# Case Study: A Three-Helix Minibinder on a DUF1697 Domain Protein

The target is the DUF1697 domain-containing protein from *Fundicoccus ignavus*.

Target sequence: MGYILLLRAINVGGRNRVVMAELKQQLADLGFTQVISYINSGNLIFNSTLDRHQTRHTIQNMFQDFYDFELPFALISVTDFRQEYENLPDWWFLDNFYRQNILFFLPAYFDTKPFELMEPAGERIHFGNLAVYWAVLDEMTYKRSSYVKITGDAFYKQVTIRNLNTLKKLYELSENY

Starting binder, 63 residues: MKEREDEVEDQFFALLEAAAESGIKNPEEFEAAEKMYFEVMDNGNEEEMESFIKILEKAMEKL

Predicted structure:
Amino acid sequence: MGYILLLRAINVGGRNRVVMAELKQQLADLGFTQVISYINSGNLIFNSTLDRHQTRHTIQNMFQDFYDFELPFALISVTDFRQEYENLPDWWFLDNFYRQNILFFLPAYFDTKPFELMEPAGERIHFGNLAVYWAVLDEMTYKRSSYVKITGDAFYKQVTIRNLNTLKKLYELSENY
Amino acid sequence: MKEREDEVEDQFFALLEAAAESGIKNPEEFEAAEKMYFEVMDNGNEEEMESFIKILEKAMEKL
């Protein structure tokens, strides 16, 4: 089964270093196959013969063996990811937003209360099963948005964020899994 | 170039994530990183992207 691995807070300012070539080899040594990565923020796709829970546990144990810092991550089946992407609301695919960000849920999150906002003028929010999908029409709205104000919120600690182009790239790359 | 820009933006998100883990709110270095992020994403060239990386390094030192 295909899985997408999303790492949180790596390779920032010379800290929490994860070398993608080494990580890919570490995953291959666990018996995962067709291991690829996209950019240094830690976006990987691979095949596993294990279920999602067992795959996650195997990766957690390997991370403890190879990395001396906390390495939080999201693990999403390719099937679930592609189904959610293809069922996103029509407005998500309009080409009229200044920014579109995806806040992927970490495993510890799923039963906490995500923020629920009326869509303020200039913002759109969709709560998916795997992530929150946020879009903003212009730069001024982005700077004043609820998104920017929640950086200290407990919800923000329970997600890992990607931009629209990274999401699209993951959708493209996952086609072969 | 698009891949470089995506990496820069995702690194800004990684900084915000690291700050949230540490409980730091509104530090001067994170405000500088936010300001430079907007400049890089709107008008960025290679020199501005390199300057942004240095600002990220300073912000991470406060964690």

All structures and effects described here were computed with a structural model, not measured; they are likely but unverified.

## Helix 1 beside Arg8 and Thr160

The first step combined p.Glu17Trp + p.Glu34Val + p.Met60Leu. Once these were introduced, the interaction was predicted to weaken relative to the starting design, which remained the running best. Glu17, on the binder's first helix, had hydrogen-bonded through its side chain to the target's Thr160 and to the backbone of Ala9 and Ile161, while its own backbone bonded to Arg8. Glu34 only grazed Val148, and Met60 packed against Val12 and Arg15. The model could not place the variant reliably, so its new contacts are unknown. Trp is far bulkier than Glu, and crowding at position 17 may have contributed.

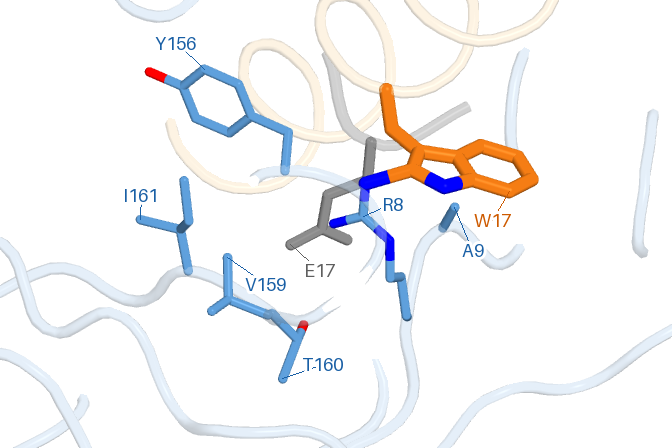
Close-up of p.Glu17Trp, with the old side chain in gray, the new one in orange and target residues including Arg8, Ala9, Thr160 and Ile161 in blue. Throughout, dashed lines are the polar contacts of just the one model drawn; the text counts only contacts that most of the models share.

The second step made one mutation, p.Glu17Gln. The change seemed to hurt: predicted binding was plainly worse, and Glu17 stayed. Gln is close to Glu in size and still polar, but carries no charge. The same bonds to Thr160, Ala9 and Ile161 were at stake, yet the model reached no dependable pose, so the contacts do not show which of them failed.

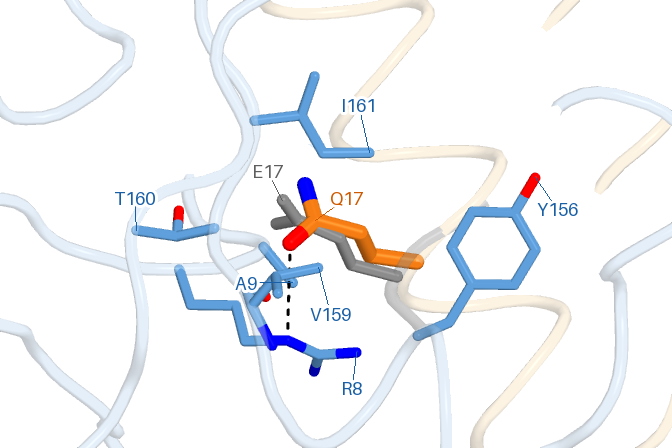
Close-up of p.Glu17Gln beside the target's Arg8, Ala9, Thr160 and Ile161.

The third step was p.Phe13His + p.Glu17Asp + p.Asp42Glu. With these on the binder, predicted binding was down against the running best, which was kept. Phe13 had packed on Asn101, Ile161, Arg162 and Asn163 of the target. Asp42, in a binder loop, had hydrogen-bonded to Tyr98 while lying close to the like-charged Glu139. No trustworthy pose emerged for the variant. His is more polar than Phe and probably a poorer partner for Ile161, but three mutations arrived together and none can be singled out.

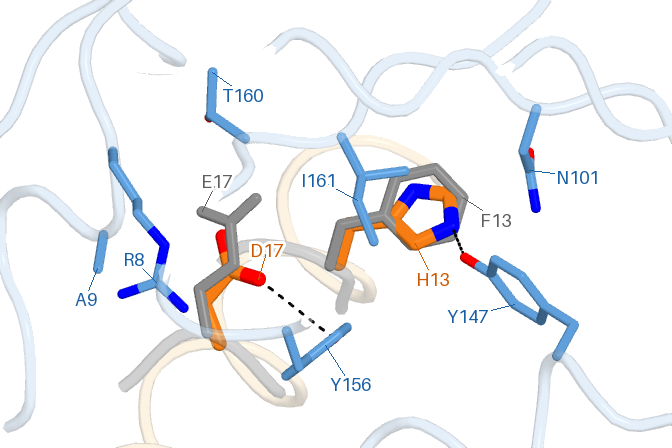
Close-up of p.Phe13His and p.Glu17Asp near the target's Arg8, Ala9, Asn101 and Ile161.

## The Ser41 and Asn11 Loops

The fourth step changed one helix 1 residue, p.Asp10Gln. After it, the predicted affinity for the target was much higher, and Gln10 entered the running best. Asp10 had hydrogen-bonded to Ser41, Thr166 and the backbone of Asn163. Gln10 gave up those bonds and instead packed on Ile39, Ser41 and Arg162. Nearby, Glu7 now bonded to the backbone of Asn40, and Ile24 packed on Thr151. The longer, uncharged side chain may simply cover more of this surface.

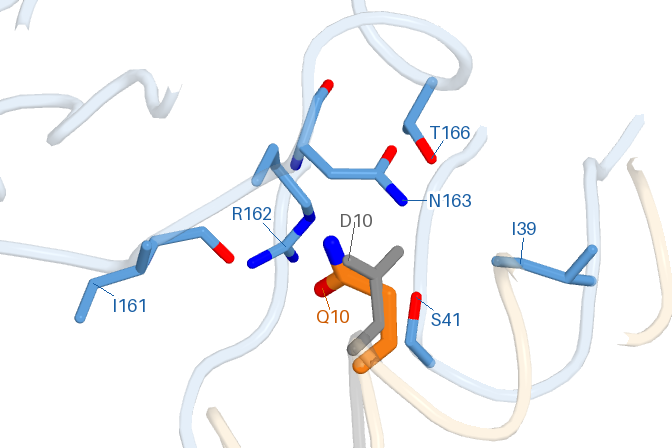
Close-up of p.Asp10Gln facing the target's Ile39, Ser41, Arg162 and Asn163.

The fifth step was p.Gln11Lys, alone. Its effect was predicted to be strongly unfavorable for binding, and Gln11 was retained. In the running best, Gln11 only brushed the target's Asn11 and Val12, so little direct contact was at risk. The variant had no reliable pose. This target loop also carries Arg8 and Arg15, so an added positive charge may have been unwelcome.

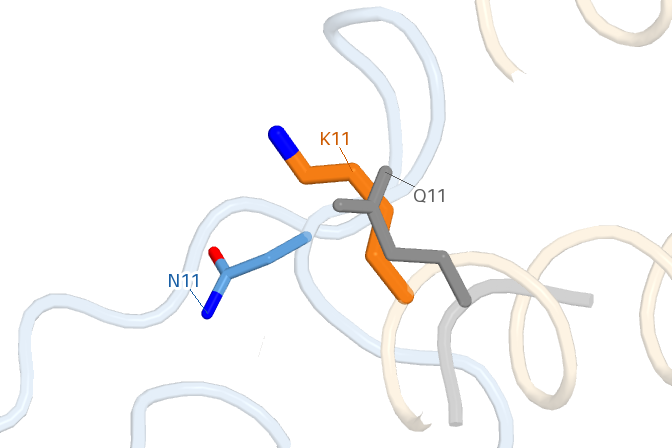
Close-up of p.Gln11Lys next to the target's Asn11.

The sixth step joined p.Glu7Gln + p.Gln11Lys + p.Glu17Ser. Once they were in place, the interaction was predicted to weaken greatly, and none was carried forward. Glu7 had packed on Ile39 and Asn40 and bonded to the Asn40 backbone; Glu17 still held its network around Arg8 and Thr160. The model gave no dependable arrangement to compare. Lys11 had been strongly unfavorable by itself, so this result says little about Gln7 or Ser17.

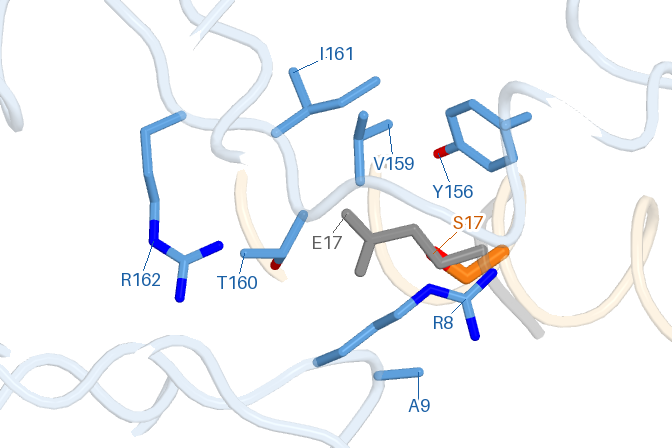
Close-up of p.Glu17Ser near the target's Arg8, Ala9, Thr160 and Ile161.

The seventh step was p.Ala14Asn + p.Glu17Ser + p.Lys25Leu. The change seemed to hurt badly in the prediction, and the running best stood. Ala14 had packed on Ala9 and Val12, whereas Lys25, in a binder loop, had no steady target contact. Again no pose could be trusted. The old contacts do not reveal which of the three was responsible.

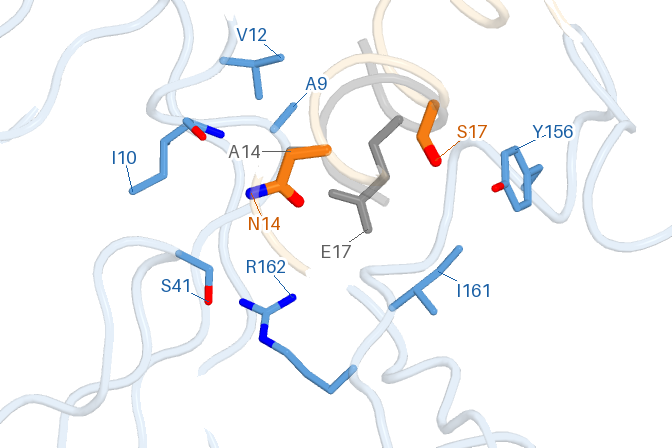
Close-up of p.Ala14Asn and p.Glu17Ser, laid onto the earlier design's pose, near the target's Ala9, Ile10, Val12 and Ile161.

## Helix 1 from Tyr38 to Arg162

The eighth step combined p.Glu3Leu + p.Glu7Ala + p.Leu16Ala. With this set on the binder, predicted binding fell far below the running best, which was left unchanged. Glu3 had packed on the target's Tyr38 and Ile39, Glu7 had gripped Asn40, and Leu16 had just reached Val148. The variant's pose was too uncertain to read. Ala has no polar side-chain group, so it could not have replaced Glu7's bond to the Asn40 backbone, a likely part of the loss.

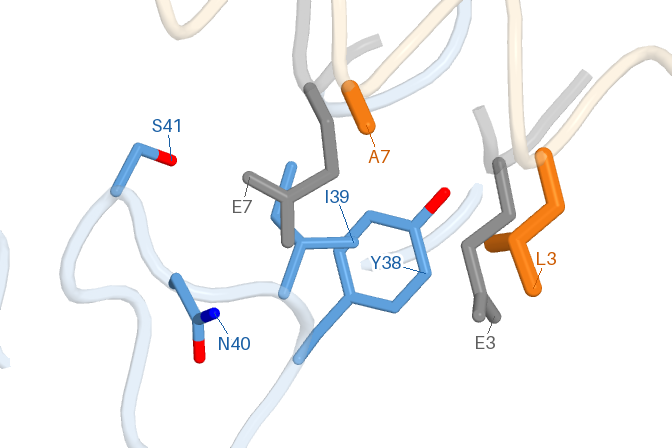
Close-up of p.Glu3Leu and p.Glu7Ala by the target's Tyr38, Ile39, Asn40 and Ser41.

The ninth step was p.Phe13Leu + p.Glu34Lys + p.Leu56Met. After it, the predicted affinity was much lower, and all three were dropped. Phe13 had packed across Asn101, Ile161, Arg162 and Asn163. Glu34 touched Val148 and Lys149 lightly, and Leu56 did the same at Gly13. No firm pose was obtained. Lys34 would bring a positive charge towards Lys149, which may have hurt, but the effects cannot be separated.

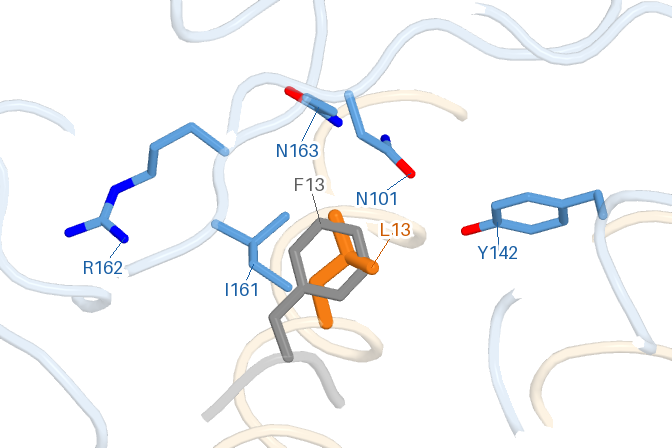
Close-up of p.Phe13Leu near the target's Asn101, Ile161, Arg162 and Asn163.

## Positions 17 and 21 at Arg8

The tenth step introduced p.Glu17Ser + p.Glu21Asp + p.Leu56Met. The predicted effect was strongly unfavorable for binding, and the running best did not change. This time the contacts could be read. Ser17 packed on Arg8 but lost Glu17's hydrogen bonds, while Asp21 kept the salt bridge to Arg8. Glu9 gained a bond to Tyr142 and Gln11 one to the backbone of Asn11, but Gln10 lost Ile39 and Ile24 lost Thr151. These modest exchanges do not fully explain so large a drop.

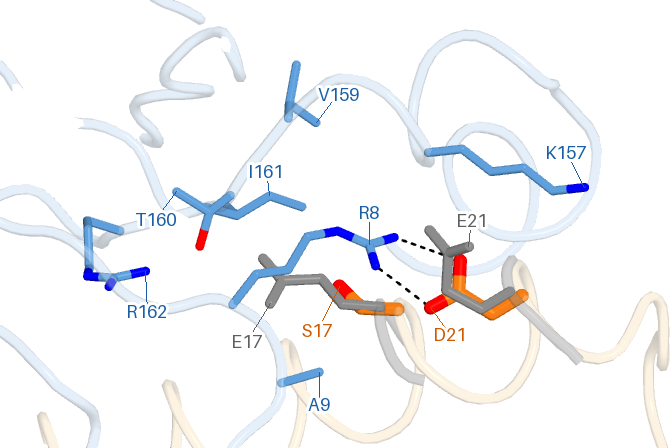
Close-up of p.Glu17Ser and p.Glu21Asp around the target's Arg8, Ala9, Thr160 and Ile161.

The eleventh step was p.Glu17Ser + p.Glu21Asp + p.Glu61Asp. Once introduced, these were predicted to strengthen the interaction plainly, and all three joined the running best. Ser17 kept its backbone bond to Arg8 and packed there, and Asp21 held the salt bridge. Asp61, on helix 3, lightly touched Gly13 and Arg15. Packing of Gln10 on Ile39 and Ile24 on Thr151 was lost, as was Met60's backbone bond to Arg15. The contacts alone do not account for the gain. The previous step differed only in having Met56 instead of Asp61, so the contrast lies between those two mutations, not in Ser17 or Asp21.

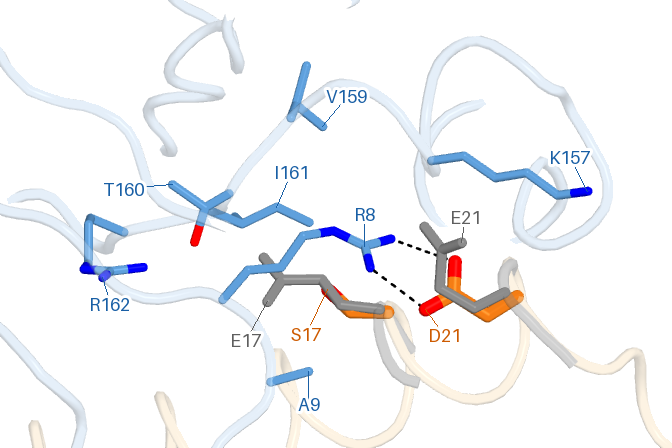
Close-up of p.Glu17Ser and p.Glu21Asp, from the set with p.Glu61Asp, around the target's Arg8, Ala9, Thr160 and Ile161.

The twelfth step tried p.Phe13Met + p.Ala14Asn + p.Ala20Leu. The change seemed to hurt severely in the prediction, and the residues were left as they were. Phe13 had covered Ile161 and Arg162, Ala14 had packed on Ala9 and Val12, and Ala20 had sat against Thr151 and Tyr156. The model settled on no clear pose. Met lacks Phe's flat aromatic ring, which may matter on this surface, though the cause remains shared.

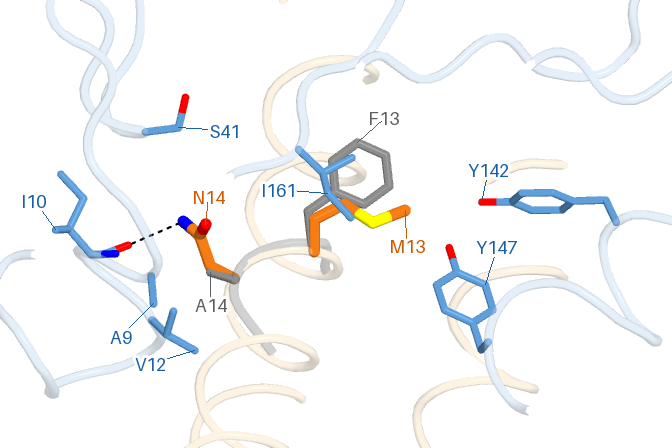
Close-up of p.Phe13Met and p.Ala14Asn near the target's Ala9, Ile10, Val12 and Ile161.

The thirteenth step was p.Gln11Lys + p.Lys25Leu + p.Glu57Asp. With them on the binder, predicted binding was far down against the running best, which survived intact. Glu57, on helix 3, had packed on Gly13; Gln11 had made only light contact, and Lys25 no steady contact. No usable pose came out. Lys11 had already proved strongly unfavorable alone, so Asp57 cannot be judged here.

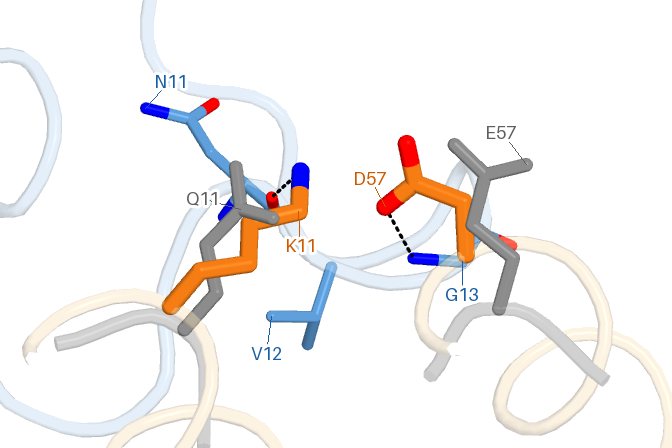
Close-up of p.Gln11Lys and p.Glu57Asp by the target's Asn11, Val12 and Gly13.

## Helix 2 and the Tyr156 Contact

The fourteenth step was p.Met41Ile, a single mutation on helix 2. After it, the predicted affinity was about the same, and Met41 was kept. Met41 had lightly touched Arg99; Ile41 did likewise and also grazed Tyr98. Both side chains are nonpolar and sit at the margin of the contact, which probably explains the small effect.

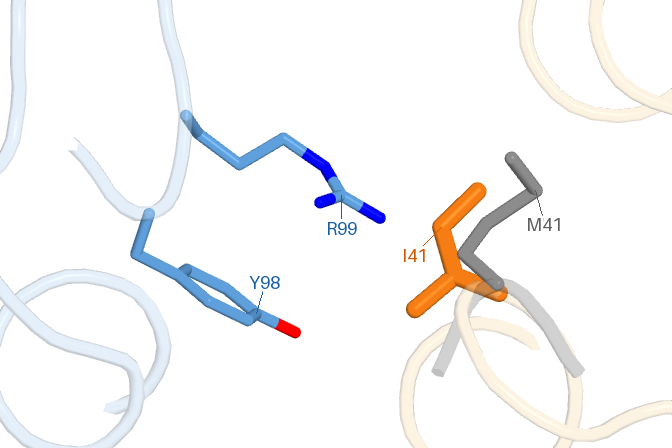
Close-up of p.Met41Ile beside the target's Tyr98 and Arg99.

The fifteenth step combined p.Glu7Gln + p.Ala19Asn + p.Ala20Gln. Its effect was predicted to be strongly unfavorable, and nothing was carried forward. Ala19 had only skimmed Thr151, while Ala20 had packed on Thr151 and Tyr156. The new pose was unreliable. Gln is much larger than Ala, and may have crowded this spot.

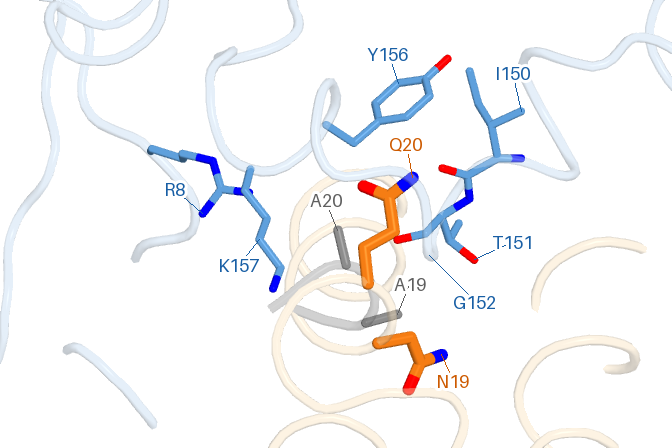
Close-up of p.Ala19Asn and p.Ala20Gln, laid onto the earlier design's pose, near the target's Thr151, Gly152 and Tyr156.

The sixteenth step was p.Glu7Gln + p.Ala20Met + p.Glu57Arg. Once these were made, the interaction was predicted to weaken greatly, so the running best held. Glu7's contacts with Ile39 and Asn40, Ala20's with Thr151 and Tyr156, and Glu57's with Gly13 were all exposed to change, but no confident arrangement showed their fate. Met20 again added bulk, a possible but unproven cause.

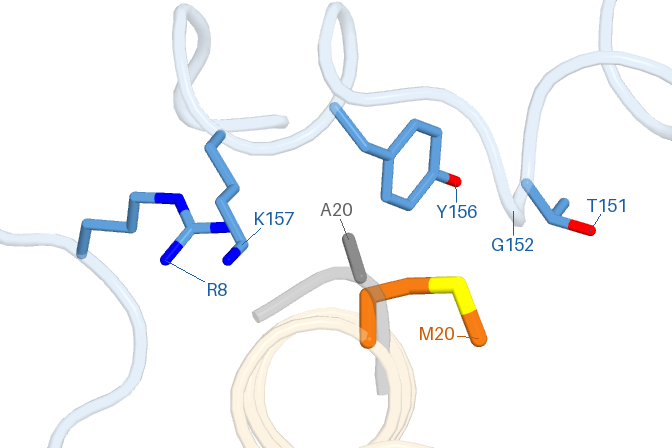
Close-up of p.Ala20Met near the target's Arg8, Thr151, Gly152 and Tyr156.

The seventeenth step was p.Ala20Ser + p.Phe30Gln + p.Phe38Leu. The change seemed to do great harm in the prediction, and it was not kept. Ser20 gained a hydrogen bond to the backbone of Asp153 and still packed on Tyr156. Gln30 grazed Thr151, where Phe30 had touched nothing steadily. Leu38, however, kept Tyr142 but lost Lys143; Tyr37 lost its bond to Tyr142, and Ser17 lost Arg8. Leu's smaller, non-aromatic side chain may have loosened the helix 2 contact.

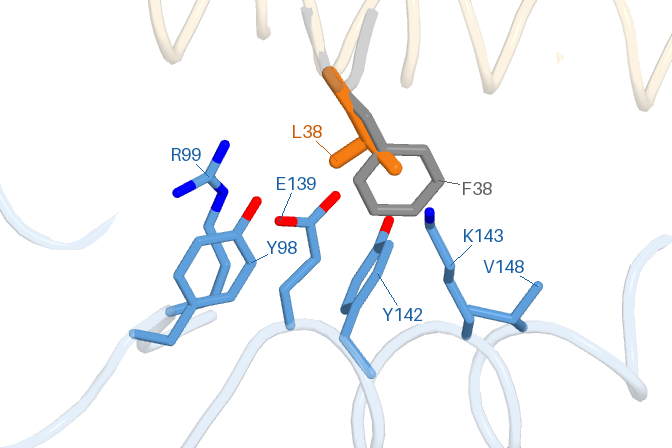
Close-up of p.Phe38Leu by the target's Tyr98, Arg99, Tyr142 and Lys143.

## The Binder Loop at Lys25 and the Glycine Loop

The eighteenth step made p.Lys25Leu alone. With it on the binder, predicted binding was far down against the running best, and Lys25 remained. Lys25 had no steady target contact, and the variant gave no reliable pose. The interface therefore offers no explanation.

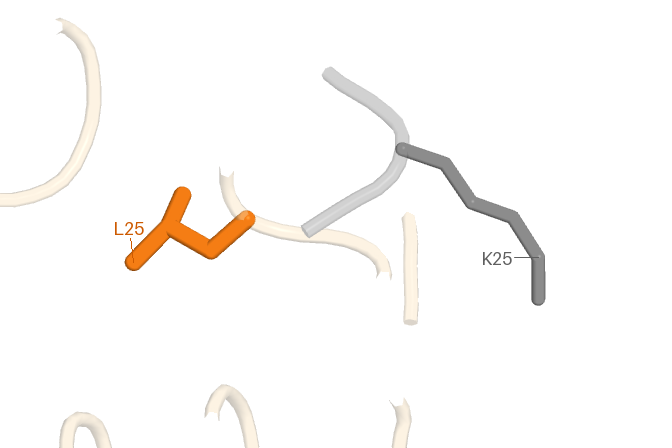
Close-up of p.Lys25Leu, laid onto the earlier design's pose, with no target residue close enough to be drawn.

The nineteenth step was p.Glu7Gln + p.Ala14Asn + p.Met60Gly. After it, the predicted affinity was plainly higher, and all three were adopted. Gln7 kept Glu7's packing on Ile39 and Asn40 and its bond to the Asn40 backbone. Asn14 stayed against Ala9, lost Val12 and gained a bond to the backbone of Ile10. Gly60 gave up Met60's packing on Val12, Gly13 and Arg15, but its backbone bonded to Arg15. Ser17 also reached Ala9, Ala18 reached Val12, and Asp61 bonded to the Gly14 backbone, while Glu57 left Gly13. The new polar bonds may explain the gain, but its source cannot be divided among the three.

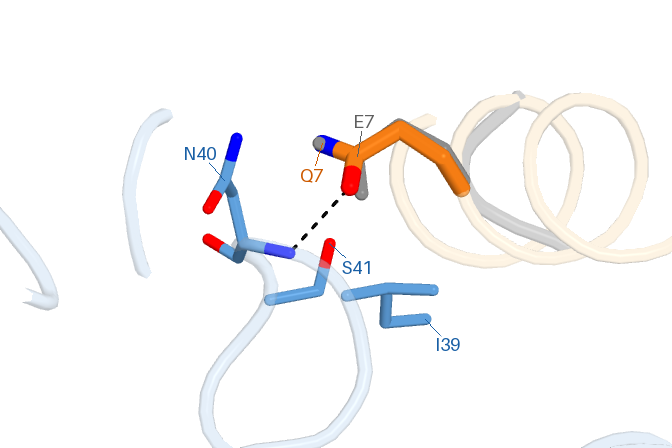
Close-up of p.Glu7Gln facing the target's Ile39, Asn40 and Ser41.

## The Final Complex

The design from the nineteenth step was the overall best, with predicted binding far better than the start. It combines Gln7, Gln10, Asn14, Ser17, Asp21, Gly60 and Asp61.

Final binder: MKEREDQVEQQFFNLLSAAADSGIKNPEEFEAAEKMYFEVMDNGNEEEMESFIKILEKAGDKL

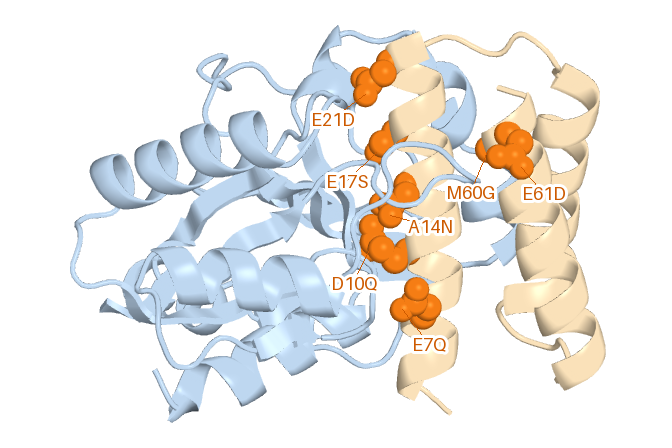
The whole final complex, with the target in pale blue, the binder in pale orange and the side chains that differ from the start as orange spheres.

## What This Target Wants from a Binder

The predictions favor a first helix that carries most of the interface. Near Tyr38, Asn40 and Ser41, it should offer polar side chains. Gln10 has the clearest support, having been tested alone; Gln7 kept the old contacts, but succeeded in only one of its four combinations. Phe13 suits the patch around Ile161 and Arg162, and His, Leu and Met there all appeared in weaker sets.

At the Arg8 loop, the favored design pairs a small Ser17 with an acid at 21 that keeps the salt bridge. Gln17 was unfavorable alone, though in the starting design. Asn14 can bond to the loop's backbone, but its value depends on its companions. Ala20 is best left small, since every replacement occurred in a much weaker set.

Elsewhere, acids at 9 and 42 suit Arg99, and aromatic residues at 37 and 38 suit Tyr142 and Lys143. These are inferences from the final contacts, with only Phe38Leu and Asp42Glu tried, both in mixed sets. At the glycine loop, Asp61 and the backbone of Gly60 serve well together.

The clearest things to avoid are Lys11 and Leu25, each strongly unfavorable alone, the latter for reasons the interface does not show. Met56 is also suspect, but was never tested by itself.